A minibinder against a Streptomyces sigma-70 subunit

The starting design is a 63-residue, three-helix minibinder that lays its second helix across a largely nonpolar surface of RNA polymerase subunit sigma-70 from an unclassified Streptomyces. All structures here are models, and effects on binding are predicted by scoring them, not measured.

Target sequence, possibly a single domain: MATGDDDGLLAVLDPDVMARSGAAVTTGAAAVARGASSYAHLAAAARPALVDGATGLVVLVDGRVERALAFTFVGGGRIALIDVTSDPGRLSQLNVTLPWFRN

Starting binder sequence: MKMSEEDIEFLFKILVRAIKRAKEKGEKEVMTALFFLLFLLLKASNSEEIREKIREAMKEVYQ

Computed backbone of the complex, before any changes:
Amino acid sequence: MATGDDDGLLAVLDPDVMARSGAAVTTGAAAVARGASSYAHLAAAARPALVDGATGLVVLVDGRVERALAFTFVGGGRIALIDVTSDPGRLSQLNVTLPWFRN
Amino acid sequence: MKMSEEDIEFLFKILVRAIKRAKEKGEKEVMTALFFLLFLLLKASNSEEIREKIREAMKEVYQ
């Protein structure tokens, strides 16, 4: 049941897109789209953000960043790399800005 | 942290407005990040009515 719902997301992912979380790596647009679906329970807490200056998303729980996704784009605006940070120590070192609400 | 379908619909409407503003400004990276979040909301919703609204918004942004 991946057809239809995934078509739009595949359009914004590079065919060889990579998602990194610690040492774990997922490669390929279909695999990355499936992995993104596993975060659905976090969707309501997720916000667009700048993560160390890169466009991405953060998950907020009680005003704290609990997870960060930093996107790297290739020409044409497709996502080529997603850096996922969930380790509390590393999260505390990220510079997170939430520009979505400033406009 | 509990989110109702009403909360999902509220956030969906905010995201659509934000995407339109980003499109007007030519901010493609922001649009893509917001589009990704729309996809997550689609997968999070158990309401077929809300899911259809989200699907239509996703098609409109990138058609």

In the middle of binder helix 2, Phe36 sits among target Leu9, Ala36, Leu57, Phe71 and Ile82, flanked by the binder's Thr32, Leu37 and Phe39. Toward the edges, binder Glu29 hydrogen-bonds to target Thr55, and Arg55 of binder helix 3 forms a salt bridge with target Asp5. Each mutant is made from the incumbent, the best design so far, and compared with it. Substitutions are always in the binder.

The mutant Leu11→Ile/Ala33→Gln/Phe35→Arg/Leu40→Asn ranks far lower than the starting design. The original residues make nonpolar contacts with target Ala44, Phe71, Val12 and Ala43, respectively. The mutant cannot be placed reliably, plausibly because three polar side chains on helix 2 would have to shed water against a surface offering them few partners.

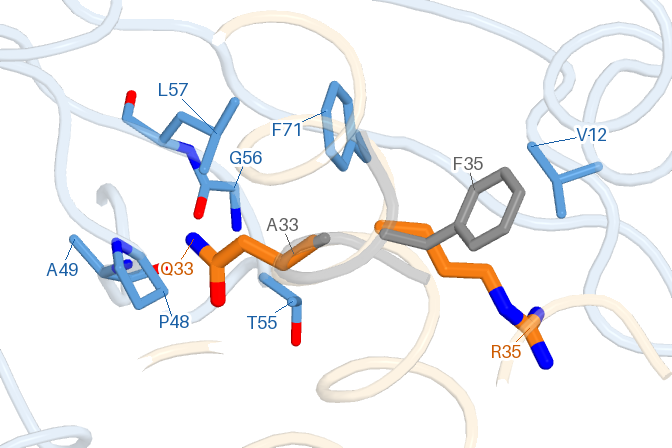
Ala33→Gln and Phe35→Arg overlaid on the earlier pose near target Val12 and Phe71, with old side chains gray, new ones orange and target residues blue. Here and below, any dashes link polar atoms that lie close in one sampled model; some don't hold up in repeat predictions, and the text doesn't count them.

Lys25→Arg/Val30→Met is predicted to bind more tightly and becomes the incumbent. On helix 2, Val30 only grazes target Thr55, whereas the longer, flexible methionine reaches the ring of target Pro48. Position 25, on helix 1, goes from a marginal contact with target Asn103 to no steady one, so methionine is the likelier contributor, although it is not tested alone.

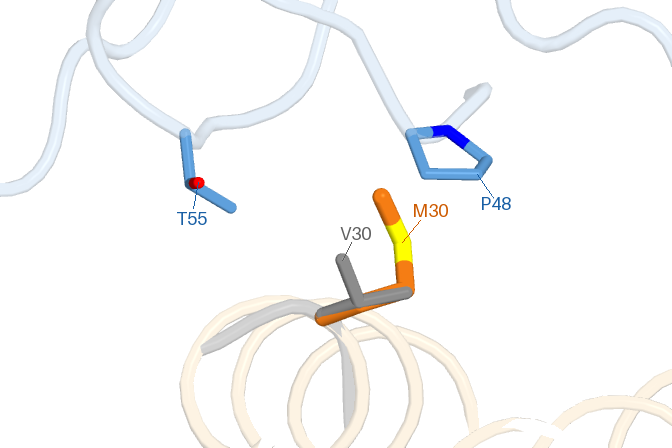
Val30→Met beside target Pro48 and Thr55.

With Thr32→Ser/Ala33→Arg/Leu40→Lys/Leu41→Ser, predicted binding is far weaker. No dependable pose emerges. Thr32 had nestled against target Val12, Phe73 and Ile79, and Leu40 against target Ala43, with lighter contacts from the other two. The serines remove nonpolar surface, while arginine and lysine probably bring charge where it is hard to bury.

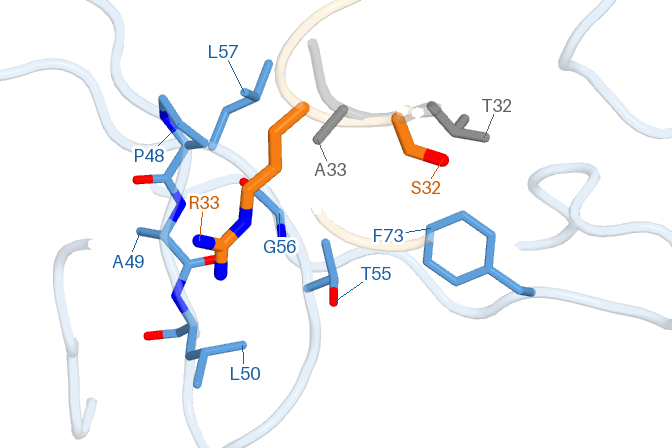
Ala33→Arg and Thr32→Ser overlaid on the earlier pose near target Thr55, Leu57 and Phe73.

Glu29→Asn/Phe35→Tyr/Leu40→His/Ala44→Leu, all on helix 2, is far inferior by the score. Asn29 loses the hydrogen bond to target Thr55, and Tyr35 keeps target Val12 but leaves Gly8 and Leu9. His40 trades target Ala43 for a backbone hydrogen bond to target Ala36, while position 44 stays against target Ala40. The new bond apparently cannot offset the losses, which extend to binder Phe39 and Lys43.

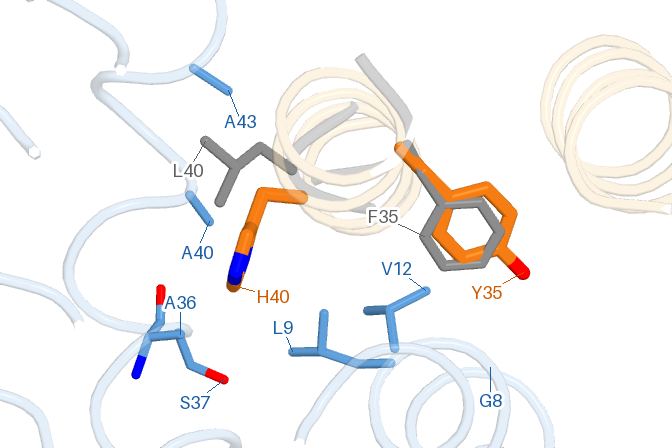
Leu40→His and Phe35→Tyr with target Val12, Ala36 and Ala43.

Met30→Phe/Phe35→Met/Leu42→Asn/Lys43→Asn ranks lower. Phe30 keeps target Pro48 and adds Phe101, but Met35 retains only target Val12. Farther along helix 2, the asparagines give up Leu42's contact with target Asp5 and Lys43's salt bridge to target Asp6. Short, neutral side chains seem a poor match for this acidic edge.

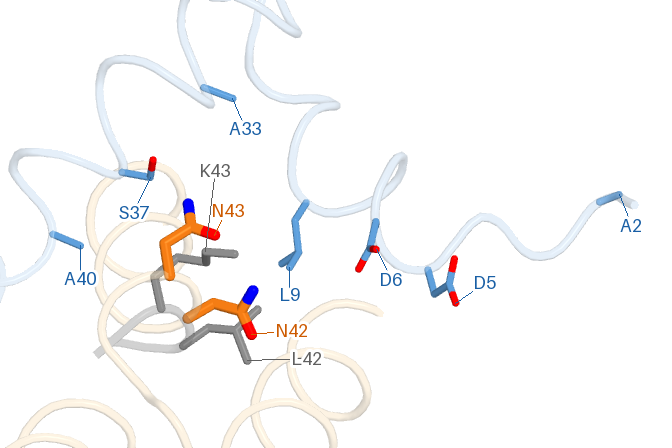
Lys43→Asn and Leu42→Asn near target Asp5, Asp6 and Ser37.

Phe35→Ala/Leu37→Asn/Phe39→Trp/Tyr62→Leu is predicted to be harmless, ranking about level, and is not carried forward. Trp39 keeps the phenylalanine's partners, adds target Ala33 and hydrogen-bonds to target Asp6. Meanwhile Ala35 nearly leaves the interface, Asn37 loses target Arg47, and position 62 on helix 3 shifts from target Val12 to Gly8. Gains and losses may simply cancel.

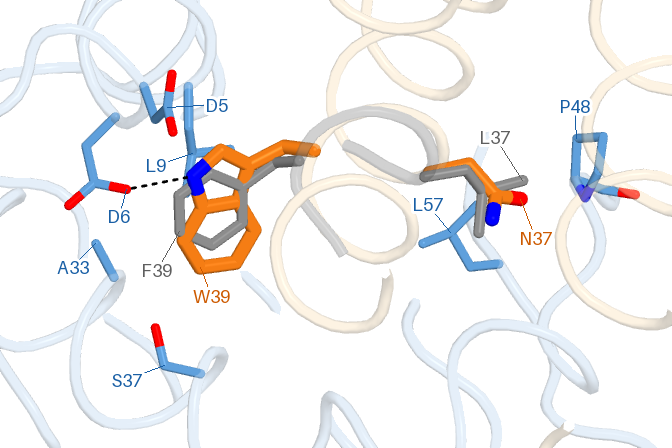
Phe39→Trp and Leu37→Asn with target Asp6, Ala33 and Leu57.

The pair Leu41→Val/Met58→Gln is predicted to bind more weakly. Either residue at 41 only skims target Ala43, and on helix 3 the polar Gln58 loosens methionine's contact with target Gly8. The unchanged binder Phe35 also loses target Gly8, Leu9 and Val12, suggesting that peripheral residues help position the central ones.

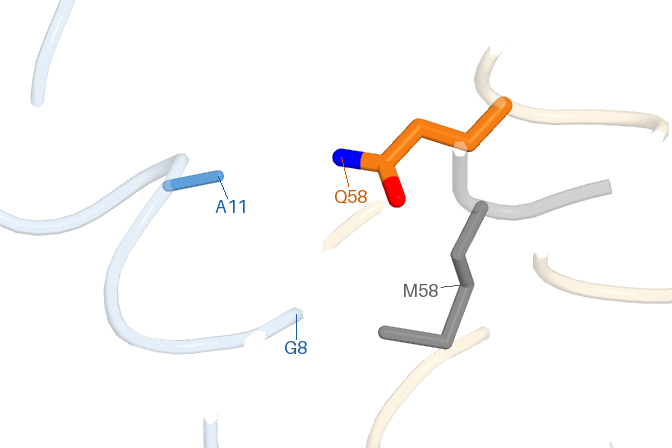
Met58→Gln beside target Gly8 and Ala11.

Leu34→Val/Leu37→Tyr/Phe39→Gly/Arg55→Lys ranks far lower. Val34 still meets target Pro48, and Tyr37 adds hydrogen bonds to the backbone of target Ala43 and Ala46. Glycine, however, removes the ring that covered target Asp6, Leu9, Ala36 and Ser37, and Lys55 loses the salt bridge to target Asp5. These losses, with glycine's tendency to destabilize helices, probably outweigh the new bonds.

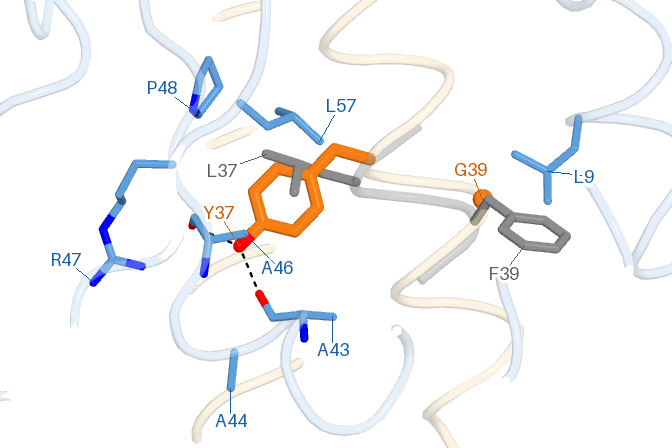
Leu37→Tyr and Phe39→Gly with target Leu9, Ala43 and Ala46.

Glu29→Tyr/Leu34→Gln/Leu37→Glu/Leu42→Gly is predicted to be very harmful. The model finds no convincing placement, so only the old contacts offer clues. Leu34 lay against target Pro48, and Leu37 against target Ala46, Arg47 and Leu57, where burying a carboxylate could be costly. Glu29's hydrogen bond and Leu42's contact with target Asp5 are also at stake.

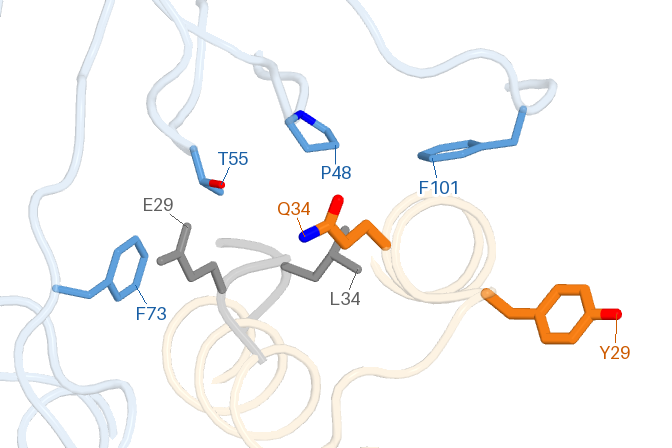
Glu29→Tyr and Leu34→Gln overlaid on the earlier pose near target Pro48, Thr55 and Phe73.

By the score, Met30→Lys/Leu37→Asn is inferior. Lys30 abandons target Pro48 and merely brushes Thr55 and Pro99, while Asn37 keeps target Ala46 but loses Arg47 and Leu57. Both substitutions withdraw nonpolar surface from the target's strands, and either could account for the decline.

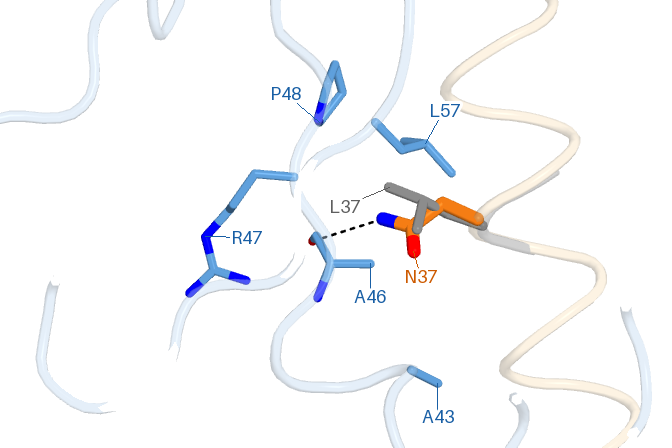
Leu37→Asn with target Ala46, Arg47 and Leu57.

Met3→Phe/Ala18→Met/Thr32→Ile/Leu34→Ile ranks far higher, and all four substitutions are carried forward. In the N-terminal loop, Phe3 extends the contact with target Ala44 to Ala45. On helix 1, Met18 reaches target Pro48 and Trp100, where alanine had no steady partner. Ile32 keeps target Val12, Phe73 and Ile79 and adds Gly77, removing a hydroxyl from a greasy pocket, while Ile34 eases away from target Pro48. Broader nonpolar coverage is the likely reason, though no single substitution can be credited.

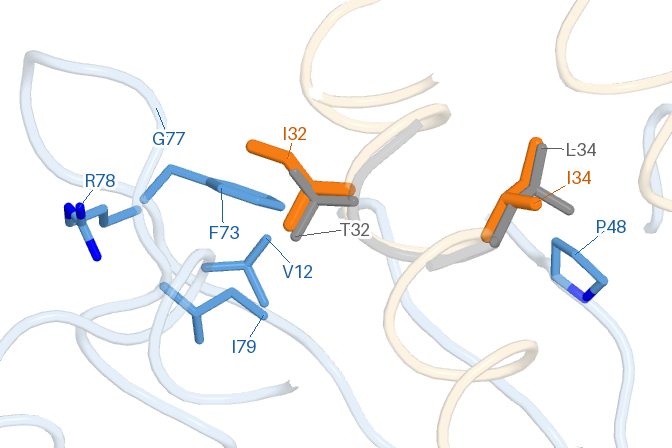
Thr32→Ile and Leu34→Ile with target Val12, Pro48, Phe73 and Ile79.

For Phe35→Asp/Phe36→Gln, the prediction is much weaker binding. Phe35 had covered target Gly8, Leu9 and Val12, and Phe36 had filled the hollow lined by target Leu9, Leu57, Phe71, Ile79 and Ile82. With smaller polar groups there, no reliable pose is found, consistent with the loss of a hydrophobic anchor.

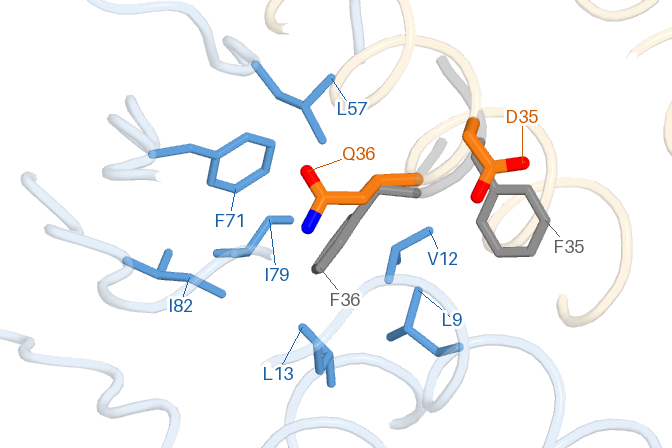
Phe36→Gln and Phe35→Asp overlaid on the earlier pose near target Leu9, Val12, Phe71 and Ile82.

Arg21→Asn/Leu40→Phe ranks lower. On helix 1, position 21 moves from target Trp100 to Phe101. Phe40 keeps target Ala36 and adds Ala43, but binder Ile14, Phe36 and Ala44 lose target Phe101, Ala36 and Ala40, respectively. The bulkier ring may gain its contact at its neighbors' expense.

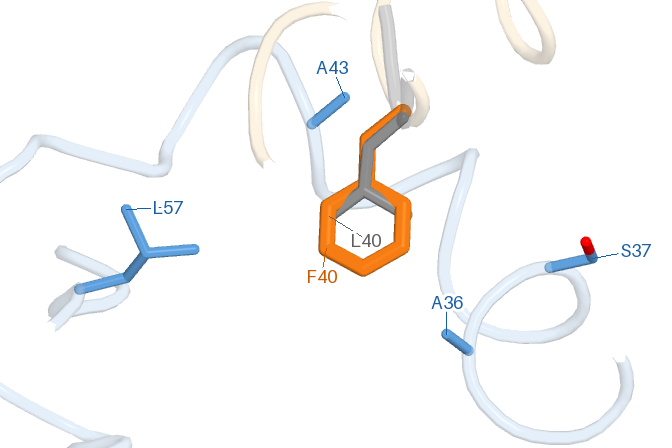
Leu40→Phe with target Ala36 and Ala43.

Phe3→Trp/Asp7→Gln is predicted to be harmful. Trp3 retains target Ala44 and Ala45 and adds a hydrogen bond to the backbone of target His41, while position 7 on helix 1 remains only just within reach of target Ala44. Binder Met1 loses target Val61, but the contacts do not clearly explain the result.

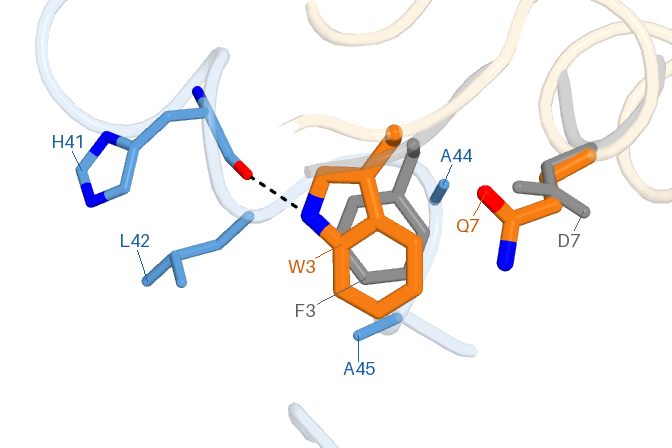
Phe3→Trp and Asp7→Gln near target His41, Ala44 and Ala45.

Ile32→Asp/Leu37→Tyr is far inferior by the score. Asp32 hydrogen-bonds to the backbone of target Arg78 but leaves Phe73, Gly77 and Ile79. Tyr37 likewise bonds to the backbone of target Ala46 while losing Ala43 and Leu57. A charge in the nonpolar pocket and an oversized ring against the strands probably cost more than those bonds return.

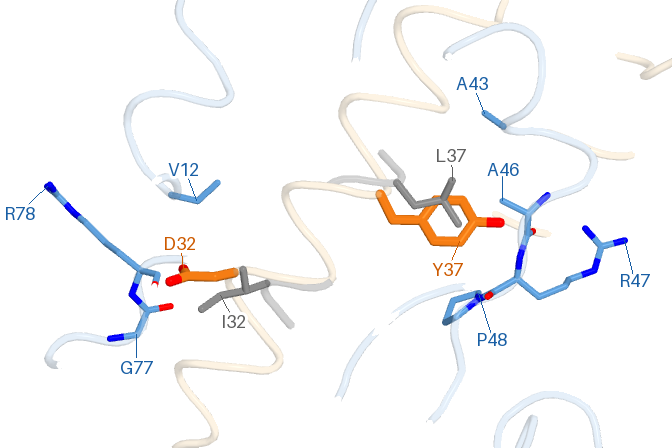
Leu37→Tyr and Ile32→Asp with target Val12, Ala46 and Arg78.

Arg21→Glu/Glu29→Arg/Leu37→Asn/Phe39→Trp is predicted to bind more tightly and takes over as incumbent. Glu21 stays against target Trp100, and Arg29 remains on target Thr55 and Phe73 without the old hydrogen bond. Asn37 keeps target Ala46, Pro48 and Leu57 and hydrogen-bonds to the backbone of Arg47. Trp39 adds target Ala33 and Ala36 and bonds to the backbone of Asp5, which phenylalanine's ring cannot do. Elsewhere, binder Ala22 and Arg25 now meet target Trp100. Asn37 has appeared in level, lower and higher mutants, so its value seems to depend on context; only the lower one lacked Trp39.

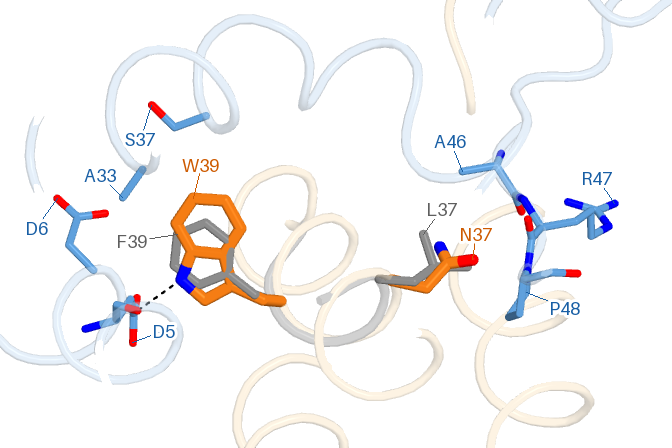
Phe39→Trp and Leu37→Asn with target Asp5, Ala33, Arg47 and Pro48.

Met1→Leu/Leu41→Asn ranks far lower. The terminal residue still touches target Val61, and Asn41 keeps target Ala43 while adding a hydrogen bond to its backbone, so local contacts explain little. Farther off, binder Ile14 and Met18 lose target Phe101 and binder Glu21 loses target Trp100, hinting that helix 1 has shifted.

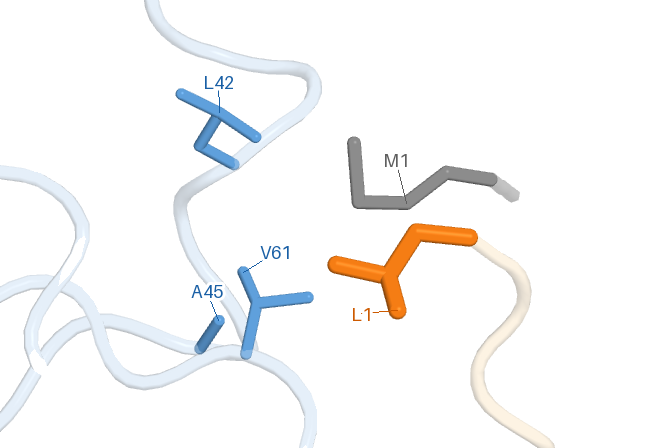
Met1→Leu near target Leu42, Ala45 and Val61.

Arg25→Lys/Phe35→Ala/Leu40→Met/Leu41→Ile is predicted to bind more weakly. Lys25 retains target Trp100, both Met40 and Ile41 retain target Ala43, and Met40 adds target Ala46. Ala35, however, no longer reaches target Gly8 or Val12, and binder Ala22 and Met30 also shed contacts. Since Ala35 appeared earlier in a level mutant, the decline may reflect the combination.

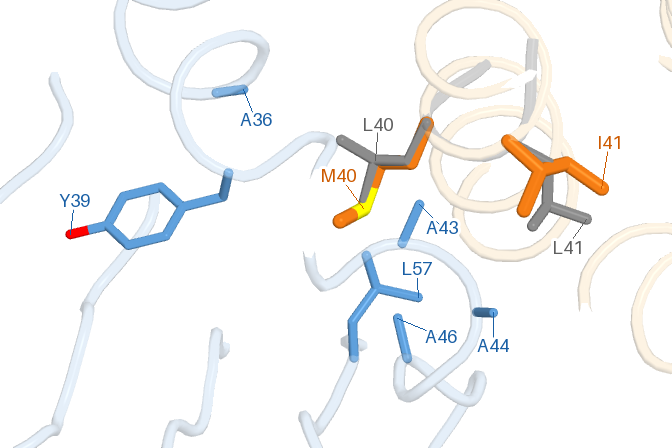
Leu40→Met and Leu41→Ile with target Ala43 and Ala46.

The best design overall is the incumbent produced by Arg21→Glu/Glu29→Arg/Leu37→Asn/Phe39→Trp, which also carries Lys25→Arg/Val30→Met and Met3→Phe/Ala18→Met/Thr32→Ile/Leu34→Ile. It ranks far higher than the start, and its interface is modelled with confidence.

Final binder sequence: MKFSEEDIEFLFKILVRMIKEAKERGEKRMMIAIFFNLWLLLKASNSEEIREKIREAMKEVYQ

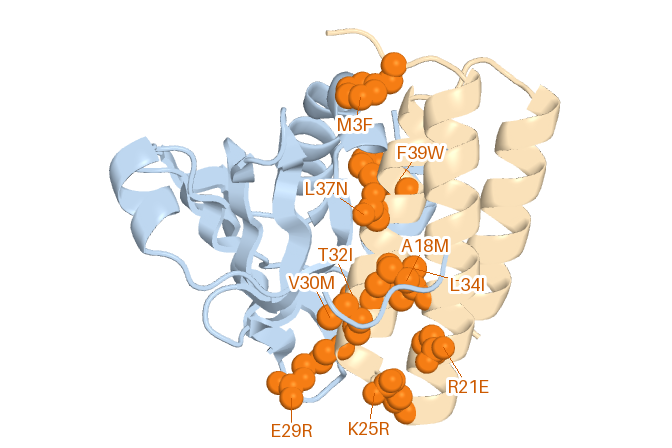
The final complex, with the target pale blue, the binder pale orange and side chains that differ from the start as orange spheres.

Against this target, the predictions favor a hydrophobic center on helix 2: phenylalanine at 36 in the hollow around target Leu57 and Phe71, isoleucine at 32 against target Val12, Phe73 and Ile79, and usually phenylalanine at 35. Tryptophan at 39 offers both a broad ring and a hydrogen bond near target Asp5 and Asp6, which binder Lys43, Arg51 and Arg55 meet with salt bridges. Position 37 accepts leucine, or asparagine alongside Trp39. The higher-ranked designs also widen the interface, with methionines at 18 and 30 reaching toward target Pro48 and the Trp100–Phe101 loop, and Phe3 covering target Ala44 and Ala45.

The predictions disfavor charged or small polar residues at 32, 35 and 36, tyrosine or glutamate at 37, and glycine in helix 2. Every mutant that replaces binder Leu40, Leu41 or Leu42 ranks lower, and a new hydrogen bond seldom makes up for lost nonpolar contact. Because the substitutions always come in groups, these preferences are inferences from combinations.